Client: The target is a bacterial pentapeptide repeat-containing protein.

Target sequence: MGLRKPKSIKHNGTSLADILEAHERFFSGKDGGVRADLTGADLSYADLSGANLSGTILRNANLEGTDLRKAKLPGADLSGANLRKADLRNTDMTEAMLPGADLTEAQASGVEFFRCDLSNVNFQRAHLRNVNLRLANVSGAKFSGADMGVAILRETDLTGADLSGVELSTALLPRGFTLPQAAKKSA

Starting nanobody: QVQLQESGGGLVQPGGSLRLSCAASGFTLSRSFMSWVRQAPGEGREWVSSILGLVGFTYYADSVKGRFTIARDNVKNTLYLLMDSLKSDDTAVYYCARMPRSSPTYDSWGQGTQVTVSS

Backbone model:
Amino acid sequence: MGLRKPKSIKHNGTSLADILEAHERFFSGKDGGVRADLTGADLSYADLSGANLSGTILRNANLEGTDLRKAKLPGADLSGANLRKADLRNTDMTEAMLPGADLTEAQASGVEFFRCDLSNVNFQRAHLRNVNLRLANVSGAKFSGADMGVAILRETDLTGADLSGVELSTALLPRGFTLPQAAKKSA
Amino acid sequence: QVQLQESGGGLVQPGGSLRLSCAASGFTLSRSFMSWVRQAPGEGREWVSSILGLVGFTYYADSVKGRFTIARDNVKNTLYLLMDSLKSDDTAVYYCARMPRSSPTYDSWGQGTQVTVSS
Repeated sequence: MGLRKPKSIKHNGTSLADILEAHERFFSGKDGGVRADLTGADLSYADLSGANLSGTILRNANLEGTDLRKAKLPGADLSGANLRKADLRNTDMTEAMLPGADLTEAQASGVEFFRCDLSNVNFQRAHLRNVNLRLANVSGAKFSGADMGVAILRETDLTGADLSGVELSTALLPRGFTLPQAAKKSA
Repeated sequence: QVQLQESGGGLVQPGGSLRLSCAASGFTLSRSFMSWVRQAPGEGREWVSSILGLVGFTYYADSVKGRFTIARDNVKNTLYLLMDSLKSDDTAVYYCARMPRSSPTYDSWGQGTQVTVSS
């Protein structure tokens, strides 16, 4: 698979490799440190596996098809980002903000979504096995067609989420949660 | 309106300790990327430490790692910098600063508090 390398990707005239190095220097207090601002960046099909993206600004970034396996994005701002078909397996997104992001068909098994803002996220047909959604805000999120096997949804308020057609029998559901009648009918 | 007010600076001998405080109002500390930044006379501002998120991910400049601890009290909405093993090179005005999660620049600064390490 021919993924784009950070050194070959430019954002506002600067290579992604340099932006990420400056980001790392910011968190270590070294000269030239700048917290990464990748707002609107085209990172589609990039190889960012294992990348430290903690606190990165990725608002409206294009991350379609990007390899983010094992990446660290705690506290990142991914508002409105395009993550369609991204590979997010085992990504740490603790407390990240993703309102309005598009994760259609993303490979997100094992993602830590603990305390994320996932309001209005499109999760349609996403692979969400064994994700941790505890205390995440999923208001307005769309899960239609998603694989949510063994998803951890305890302490998750599912009010306002679209769970149409989602099989939840193996998920760890909030206490007292009742499957919507429409979800059973559309299966 | 966002406001940040530092306190706790003072004169201390090398090897001594201080605790700086930053009282915040107009926003919730745990929802912002909060930093301590210092400035010695005639120098540029130097990032010292930051804390992010409700979980409290902490980061330190190499020059202070192992000696300084960033902390916060979410009930009092107050940020702290616990400074141990102080050196003369730590002499500076220390500022508390807020960086919104959506911007790579600080949008709010306190007045600063002077720390002087002198034998």

Consultant: Every structure and binding verdict here comes from prediction rather than measurement.

Client: Numbering sequentially along each chain, the first design swaps the binder's proline 100 to tryptophan, in CDR3. What happens?

Consultant: The proline's backbone hydrogen-bonds to the target's Arg35. With tryptophan, the design is predicted to bind far worse, so the starting nanobody remains the parent sequence. No reliable bound arrangement emerges. Proline may shape the loop for that bond, or the large ring may not fit.

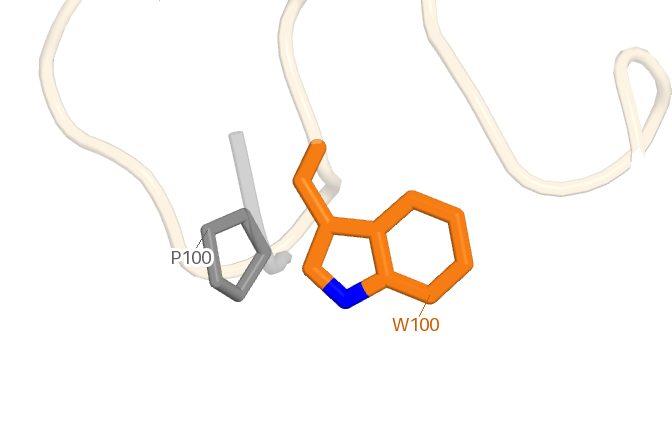
Proline 100 to tryptophan, with no target residue near enough to draw; close-ups show old side chains in gray, new ones in orange and target residues in blue. Dashes in these pictures mark polar contacts in a single prediction; the text goes by what most predictions agree on, which may be fewer bonds.

Client: What about tyrosine 59 to tryptophan, in CDR2?

Consultant: Tyr59 rests against the target's Phe27. The swap is expected to enhance affinity and joins the parent sequence. Trp59 keeps the same partner, and its broader ring probably covers that nonpolar side chain more fully.

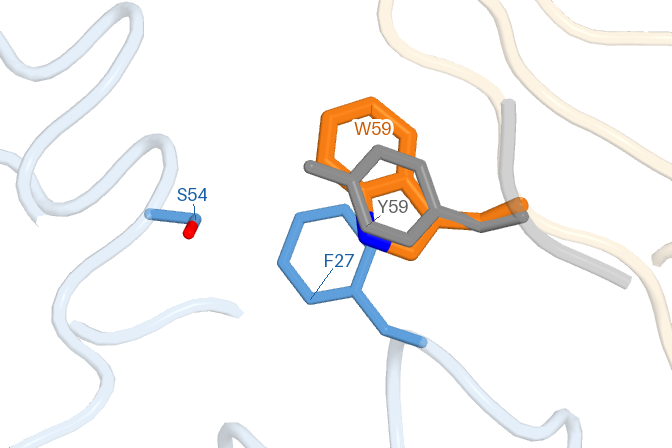
Tyrosine 59 to tryptophan, with target Phe27 and Ser54.

Client: And phenylalanine 33 to leucine, in CDR1?

Consultant: The ring touches the target's Phe27, Arg35 and Gly55. The modelled interaction gets weaker, and the swap is set aside. Leucine reaches only Phe27, suggesting that in these surroundings the smaller side chain leaves space unfilled.

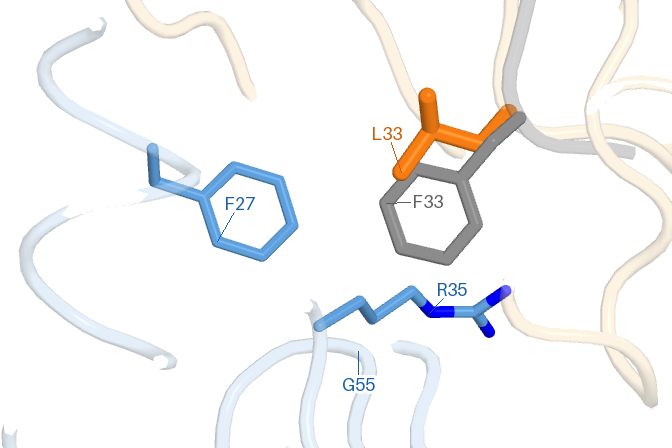
Phenylalanine 33 to leucine, with target Phe27, Arg35 and Gly55.

Client: How does leucine 54 to aspartate fare, in CDR2?

Consultant: Leu54 lies against the target's Arg115, and its backbone hydrogen-bonds to target Glu95. This design is predicted to bind better and becomes the parent sequence. Aspartate keeps both contacts and adds a salt bridge to Arg115, which seems to outweigh sitting near the similarly charged Glu95.

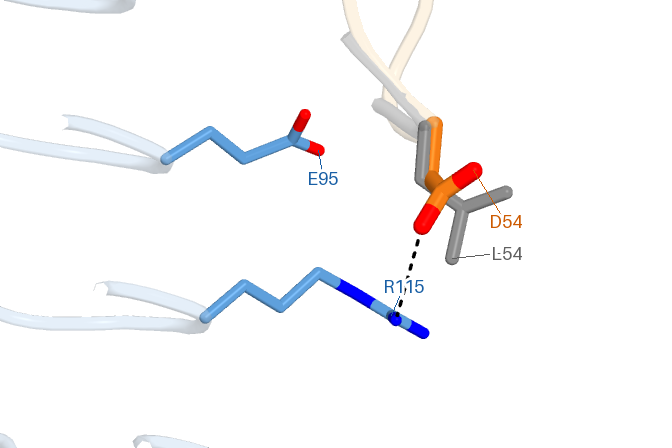
Leucine 54 to aspartate, with target Glu95 and Arg115.

Client: The next design combines phenylalanine 33 to leucine, glycine 53 to serine and methionine 99 to glutamine, one in each CDR.

Consultant: On the target, Phe33 meets Phe27, Arg35 and Gly55, Gly53 grazes Glu95, and Met99 leans on Phe26 and Arg35. The combination greatly outperforms the parent sequence in silico, and all three swaps carry forward.

Leu33 now touches target Phe26, Phe27 and Arg35. Ser53 hydrogen-bonds to Glu95, and Gln99 to Arg35 while staying against Phe26. Elsewhere, the binder's Leu52 and Trp59 reach target Ser54, and framework Arg72 forms a salt bridge with Glu95, although binder Asp54 and Val55 lose their backbone bonds to it. Better pairing of polar groups may explain the gain, but this design alone cannot assign credit.

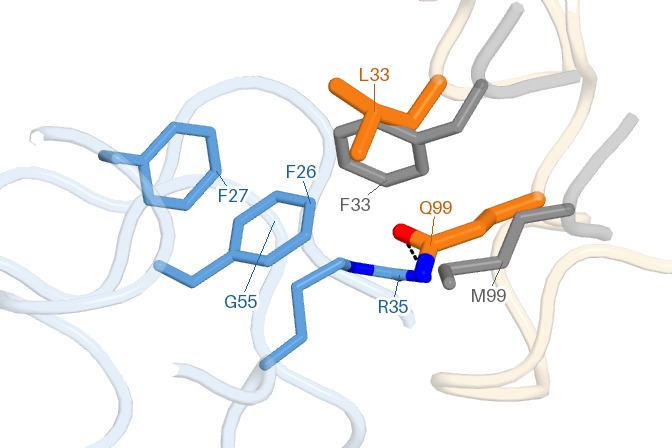
Phenylalanine 33 to leucine and methionine 99 to glutamine, with target Phe26, Phe27, Arg35 and Gly55.

Client: What of serine 53 to methionine, glutamine 99 to phenylalanine and proline 104 to aspartate together?

Consultant: Ser53 and Gln99 supply those hydrogen bonds to target Glu95 and Arg35, while Pro104, in CDR3, nestles against target Val34, Arg35, Asp37 and Ile57. By the model, this design is far less likely to bind, and it is dropped. It has no dependable placement. Methionine and phenylalanine are ill suited to those bonds, and aspartate might repel Asp37, but the effects cannot be separated.

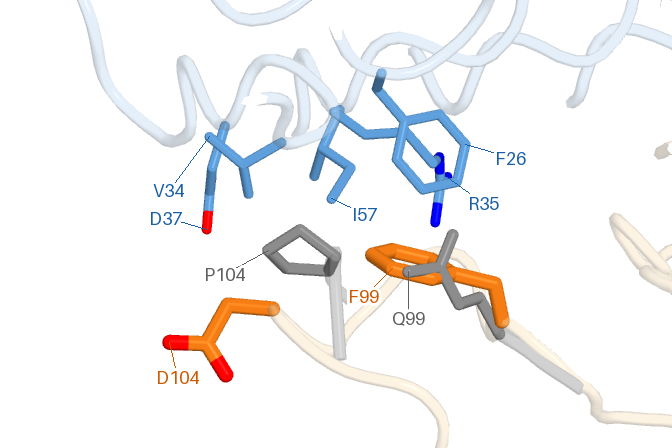
Proline 104 to aspartate and glutamine 99 to phenylalanine, laid onto the parent sequence's pose, with target Phe26, Val34, Arg35, Asp37 and Ile57.

Client: How about leucine 33 to phenylalanine, arginine 101 to leucine and proline 104 to serine?

Consultant: Leu33 and Pro104 both touch the target's Arg35 and nearby nonpolar residues. Arg101, in CDR3, bonds to Arg35 through its backbone. It also hydrogen-bonds to the target backbone at Gly75 and Glu95, lies against Gly75 and Met97, and pairs with Glu95's charge. The modelled interaction gets much weaker, so the parent sequence stays.

Phe33 misses target Phe26, Leu101 retains only Arg35 and Met97, and Ser104 touches only Arg35. Those losses presumably outweigh new contacts from binder Arg31 and Leu52 to target Arg115 and Pro74, respectively.

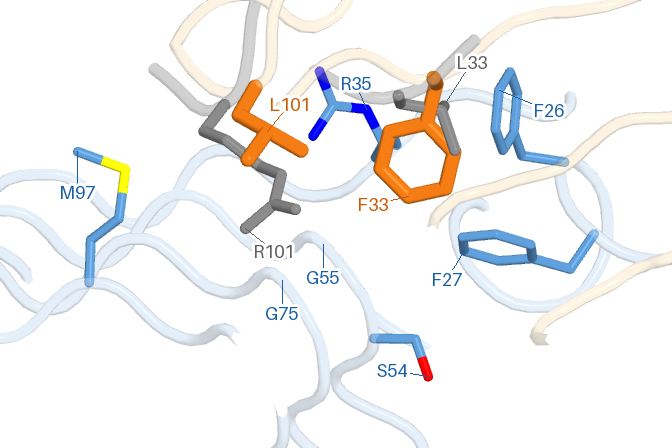
Arginine 101 to leucine and leucine 33 to phenylalanine, with target residues including Phe26, Phe27, Arg35, Gly75 and Met97.

Client: Next come valine 55 to proline in CDR2, with serine 102 to aspartate and serine 103 to leucine in CDR3.

Consultant: Val55 only brushes target Thr94 and Phe114, and Ser102 skims target Ile57, Arg59 and Asp77. Ser103's backbone bonds to target Arg35. This set is expected to reduce affinity and is not kept. Pro55 makes no lasting contact, Asp102 stays peripheral and Leu103 retains the backbone bond. However, binder Leu33 loses Arg35 and Ser53 loses its bond to Glu95, so the cost may be indirect.

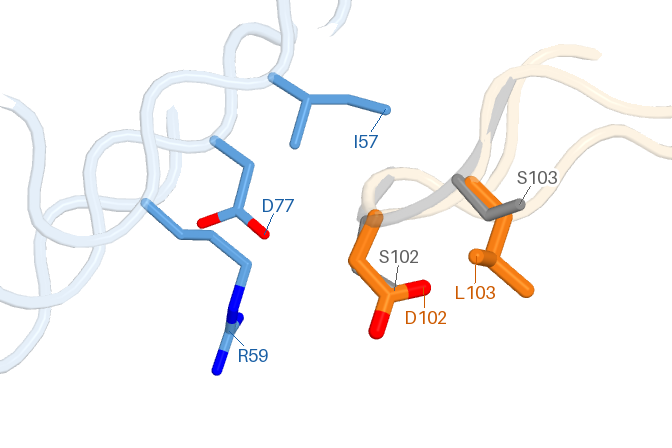
Serine 102 to aspartate and serine 103 to leucine, with target Ile57, Arg59 and Asp77.

Client: And serine 103 to phenylalanine alone?

Consultant: Serine's contact is that backbone bond to target Arg35. The design underperforms in silico and is left behind. The bond survives, but binder Leu33 and Leu52 lose touch with target Arg35 and Gly75, respectively. Bulk here may disturb the surrounding fit.

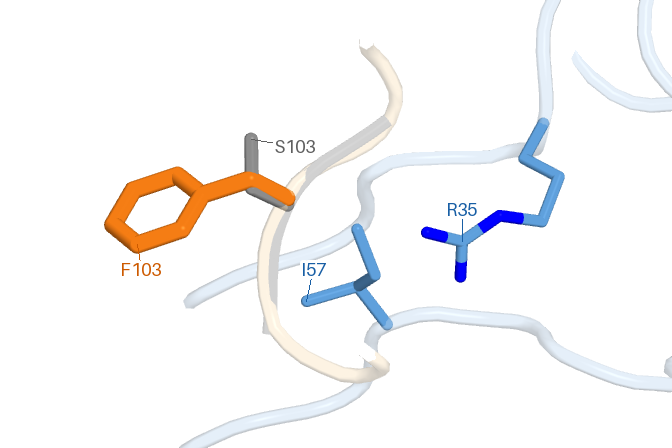
Serine 103 to phenylalanine, with target Arg35 and Ile57.

Client: What does arginine 31 to glutamine do, in CDR1?

Consultant: Arg31 forms a salt bridge with the target's Asp117. Predicted binding is about the same, and the parent sequence stands. Glutamine finds no steady partner, so the bridge apparently adds little, perhaps because water competes for both charges.

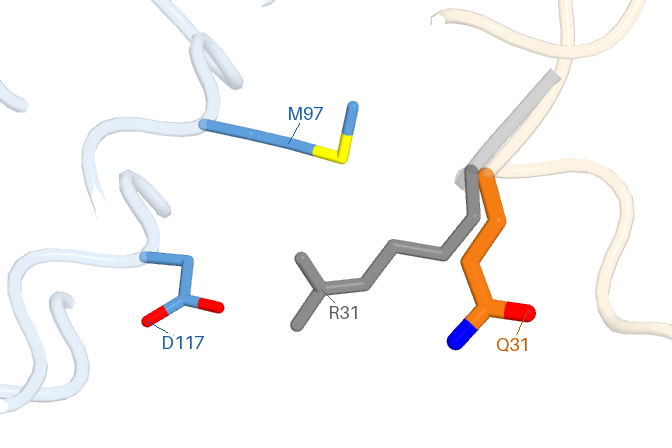
Arginine 31 to glutamine, with target Met97 and Asp117.

Client: What about arginine 101 to leucine by itself?

Consultant: Arg101 engages the target's Arg35, Gly75, Glu95 and Met97. The modelled interaction is essentially unchanged, and arginine stays. Leucine gives up the polar links to Gly75 and Glu95, but keeps the backbone bond to Arg35 and still lies against Gly75 and Met97, which may be what counts. The earlier triple containing this swap therefore probably suffers from its changes at 33 or 104, or from the combination.

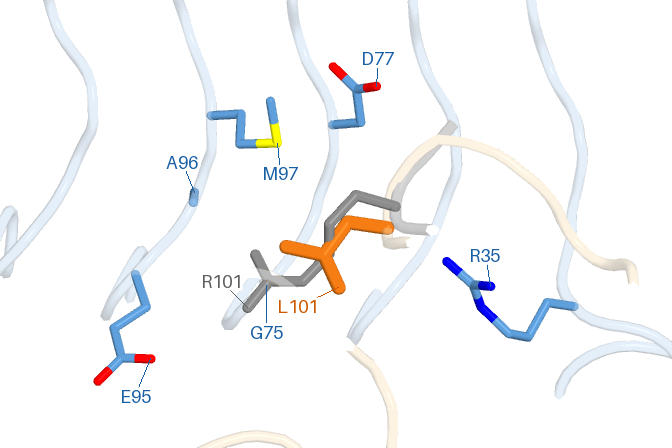
Arginine 101 to leucine, with target residues including Arg35, Gly75, Glu95 and Met97.

Client: And the reversal, aspartate 54 to leucine?

Consultant: Asp54 pairs with the target's Arg115, close to Glu95. This design is predicted to bind far worse, so aspartate remains. Leucine still touches Arg115, and binder positions 54 and 55 regain their backbone bonds to Glu95. But the salt bridges from binder positions 54 and 72 vanish, as do contacts with target Ser54. Aspartate seems to support the wider arrangement as well as its own charge pair.

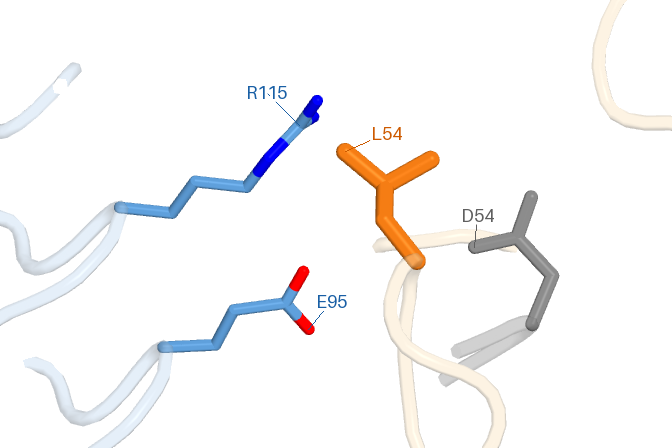
Aspartate 54 to leucine, with the old binder laid onto the new pose beside target Glu95 and Arg115.

Client: How about glutamine 99 to methionine?

Consultant: Gln99 touches target Phe26 and hydrogen-bonds to Arg35. The swap is expected to reduce affinity sharply and is discarded. Methionine touches both but lacks the hydrogen bond, while binder Leu33 and Pro104 lose target Arg35 and Val34, respectively. This points to glutamine's amide as an important anchor.

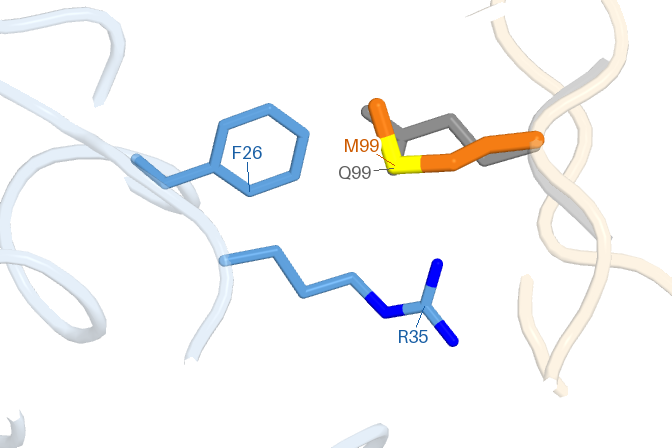
Glutamine 99 to methionine, with target Phe26 and Arg35.

Client: Another design has leucine 33 to aspartate, valine 55 to tyrosine and proline 100 to glutamine.

Consultant: Leu33 sits against target Phe26, Phe27 and Arg35, Val55 grazes target Thr94 and Phe114, and Pro100's backbone bonds to Arg35. The design underperforms by a wide margin in silico, leaving the parent sequence in place. The binder shifts: Asp33 keeps Phe26 and forms a salt bridge with Arg35, Tyr55 meets target Met97, and Gln100 has no stable contact. Binder Ser53 loses its hydrogen bond, and Arg101 approaches the target's likewise positive Arg59. The rearrangement plausibly costs more than the new bridge returns.

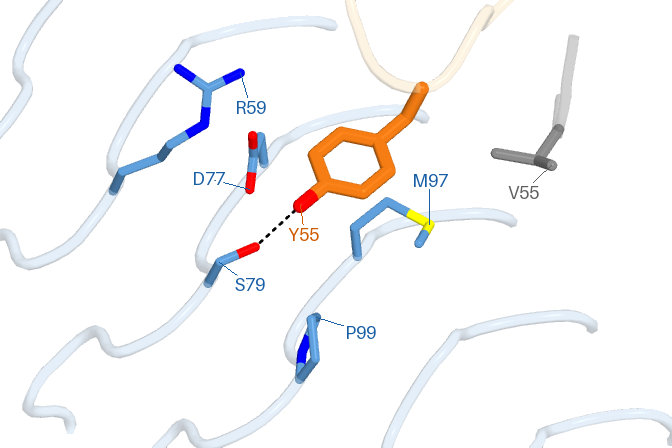
Valine 55 to tyrosine, with the old binder laid onto the new pose beside target Arg59, Asp77, Ser79, Met97 and Pro99.

Client: What happens with leucine 52 to glutamine, in CDR2?

Consultant: Leu52 fits against the target's Ser54 and Gly75. The model makes this design much less likely to bind, and leucine is retained. There is no trustworthy pose to inspect, but an amide might be buried there without hydrogen-bond partners.

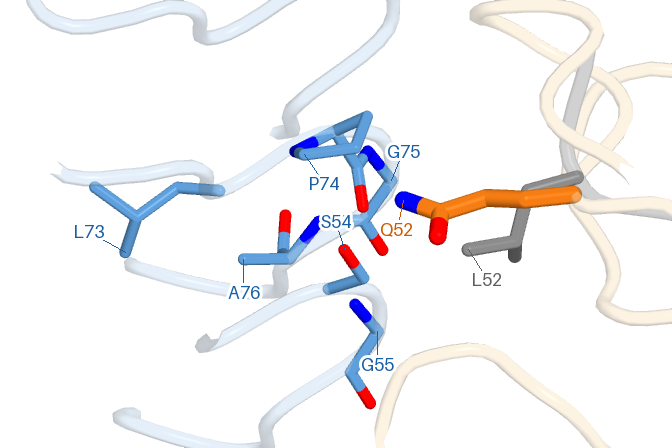
Leucine 52 to glutamine, laid onto the parent sequence's pose, with target residues including Ser54, Pro74 and Gly75.

Client: And proline 104 to glutamate?

Consultant: Pro104 contacts target Val34, Arg35, Asp37 and Ile57. Binding is predicted to be far worse, and the swap is not adopted. The binder's placement becomes uncertain. Losing proline's compact, rigid ring could spoil the fit, and Asp37 may repel the added charge.

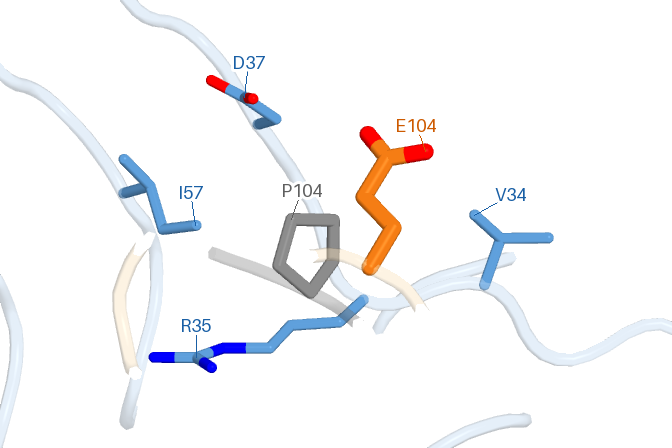
Proline 104 to glutamate, with target Val34, Arg35, Asp37 and Ile57.

Client: Which design comes out best overall?

Consultant: The one carrying phenylalanine 33 to leucine, glycine 53 to serine, leucine 54 to aspartate, tyrosine 59 to tryptophan and methionine 99 to glutamine. It is predicted to bind far better than the starting nanobody, with a confidently modelled interface.

Its sequence: QVQLQESGGGLVQPGGSLRLSCAASGFTLSRSLMSWVRQAPGEGREWVSSILSDVGFTWYADSVKGRFTIARDNVKNTLYLLMDSLKSDDTAVYYCARQPRSSPTYDSWGQGTQVTVSS

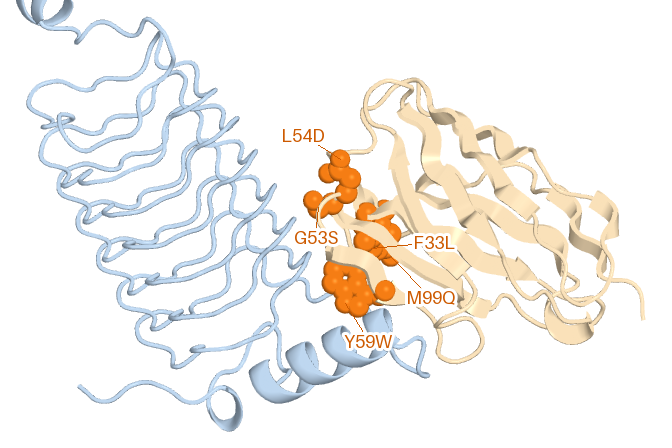
The whole final complex, with the target pale blue, the binder pale orange and side chains that differ from the start as orange spheres.

Client: So what does this target want from a binder?

Consultant: The predictions favor surrounding the target's Arg35 with hydrogen bonds, from a glutamine at binder position 99 and the backbone at 100, 101 and 103. They favor nonpolar cover for target Phe26 and Phe27, supplied by binder Trp59, framework Trp47 and Leu33, though that leucine features in a gain only alongside Ser53 and Gln99. Near target Arg115 and Glu95, they prefer aspartate at binder position 54, with Ser53 and Arg72 as further polar partners.

They also favor keeping the binder's nonpolar Leu52 and its prolines at 100 and 104, while Arg31 tolerates glutamine and Arg101 tolerates leucine. By the model, the things to avoid are large rings at 100 or 103, an acid at 104, a polar amide at 52, and nonpolar replacements at 54 or 99.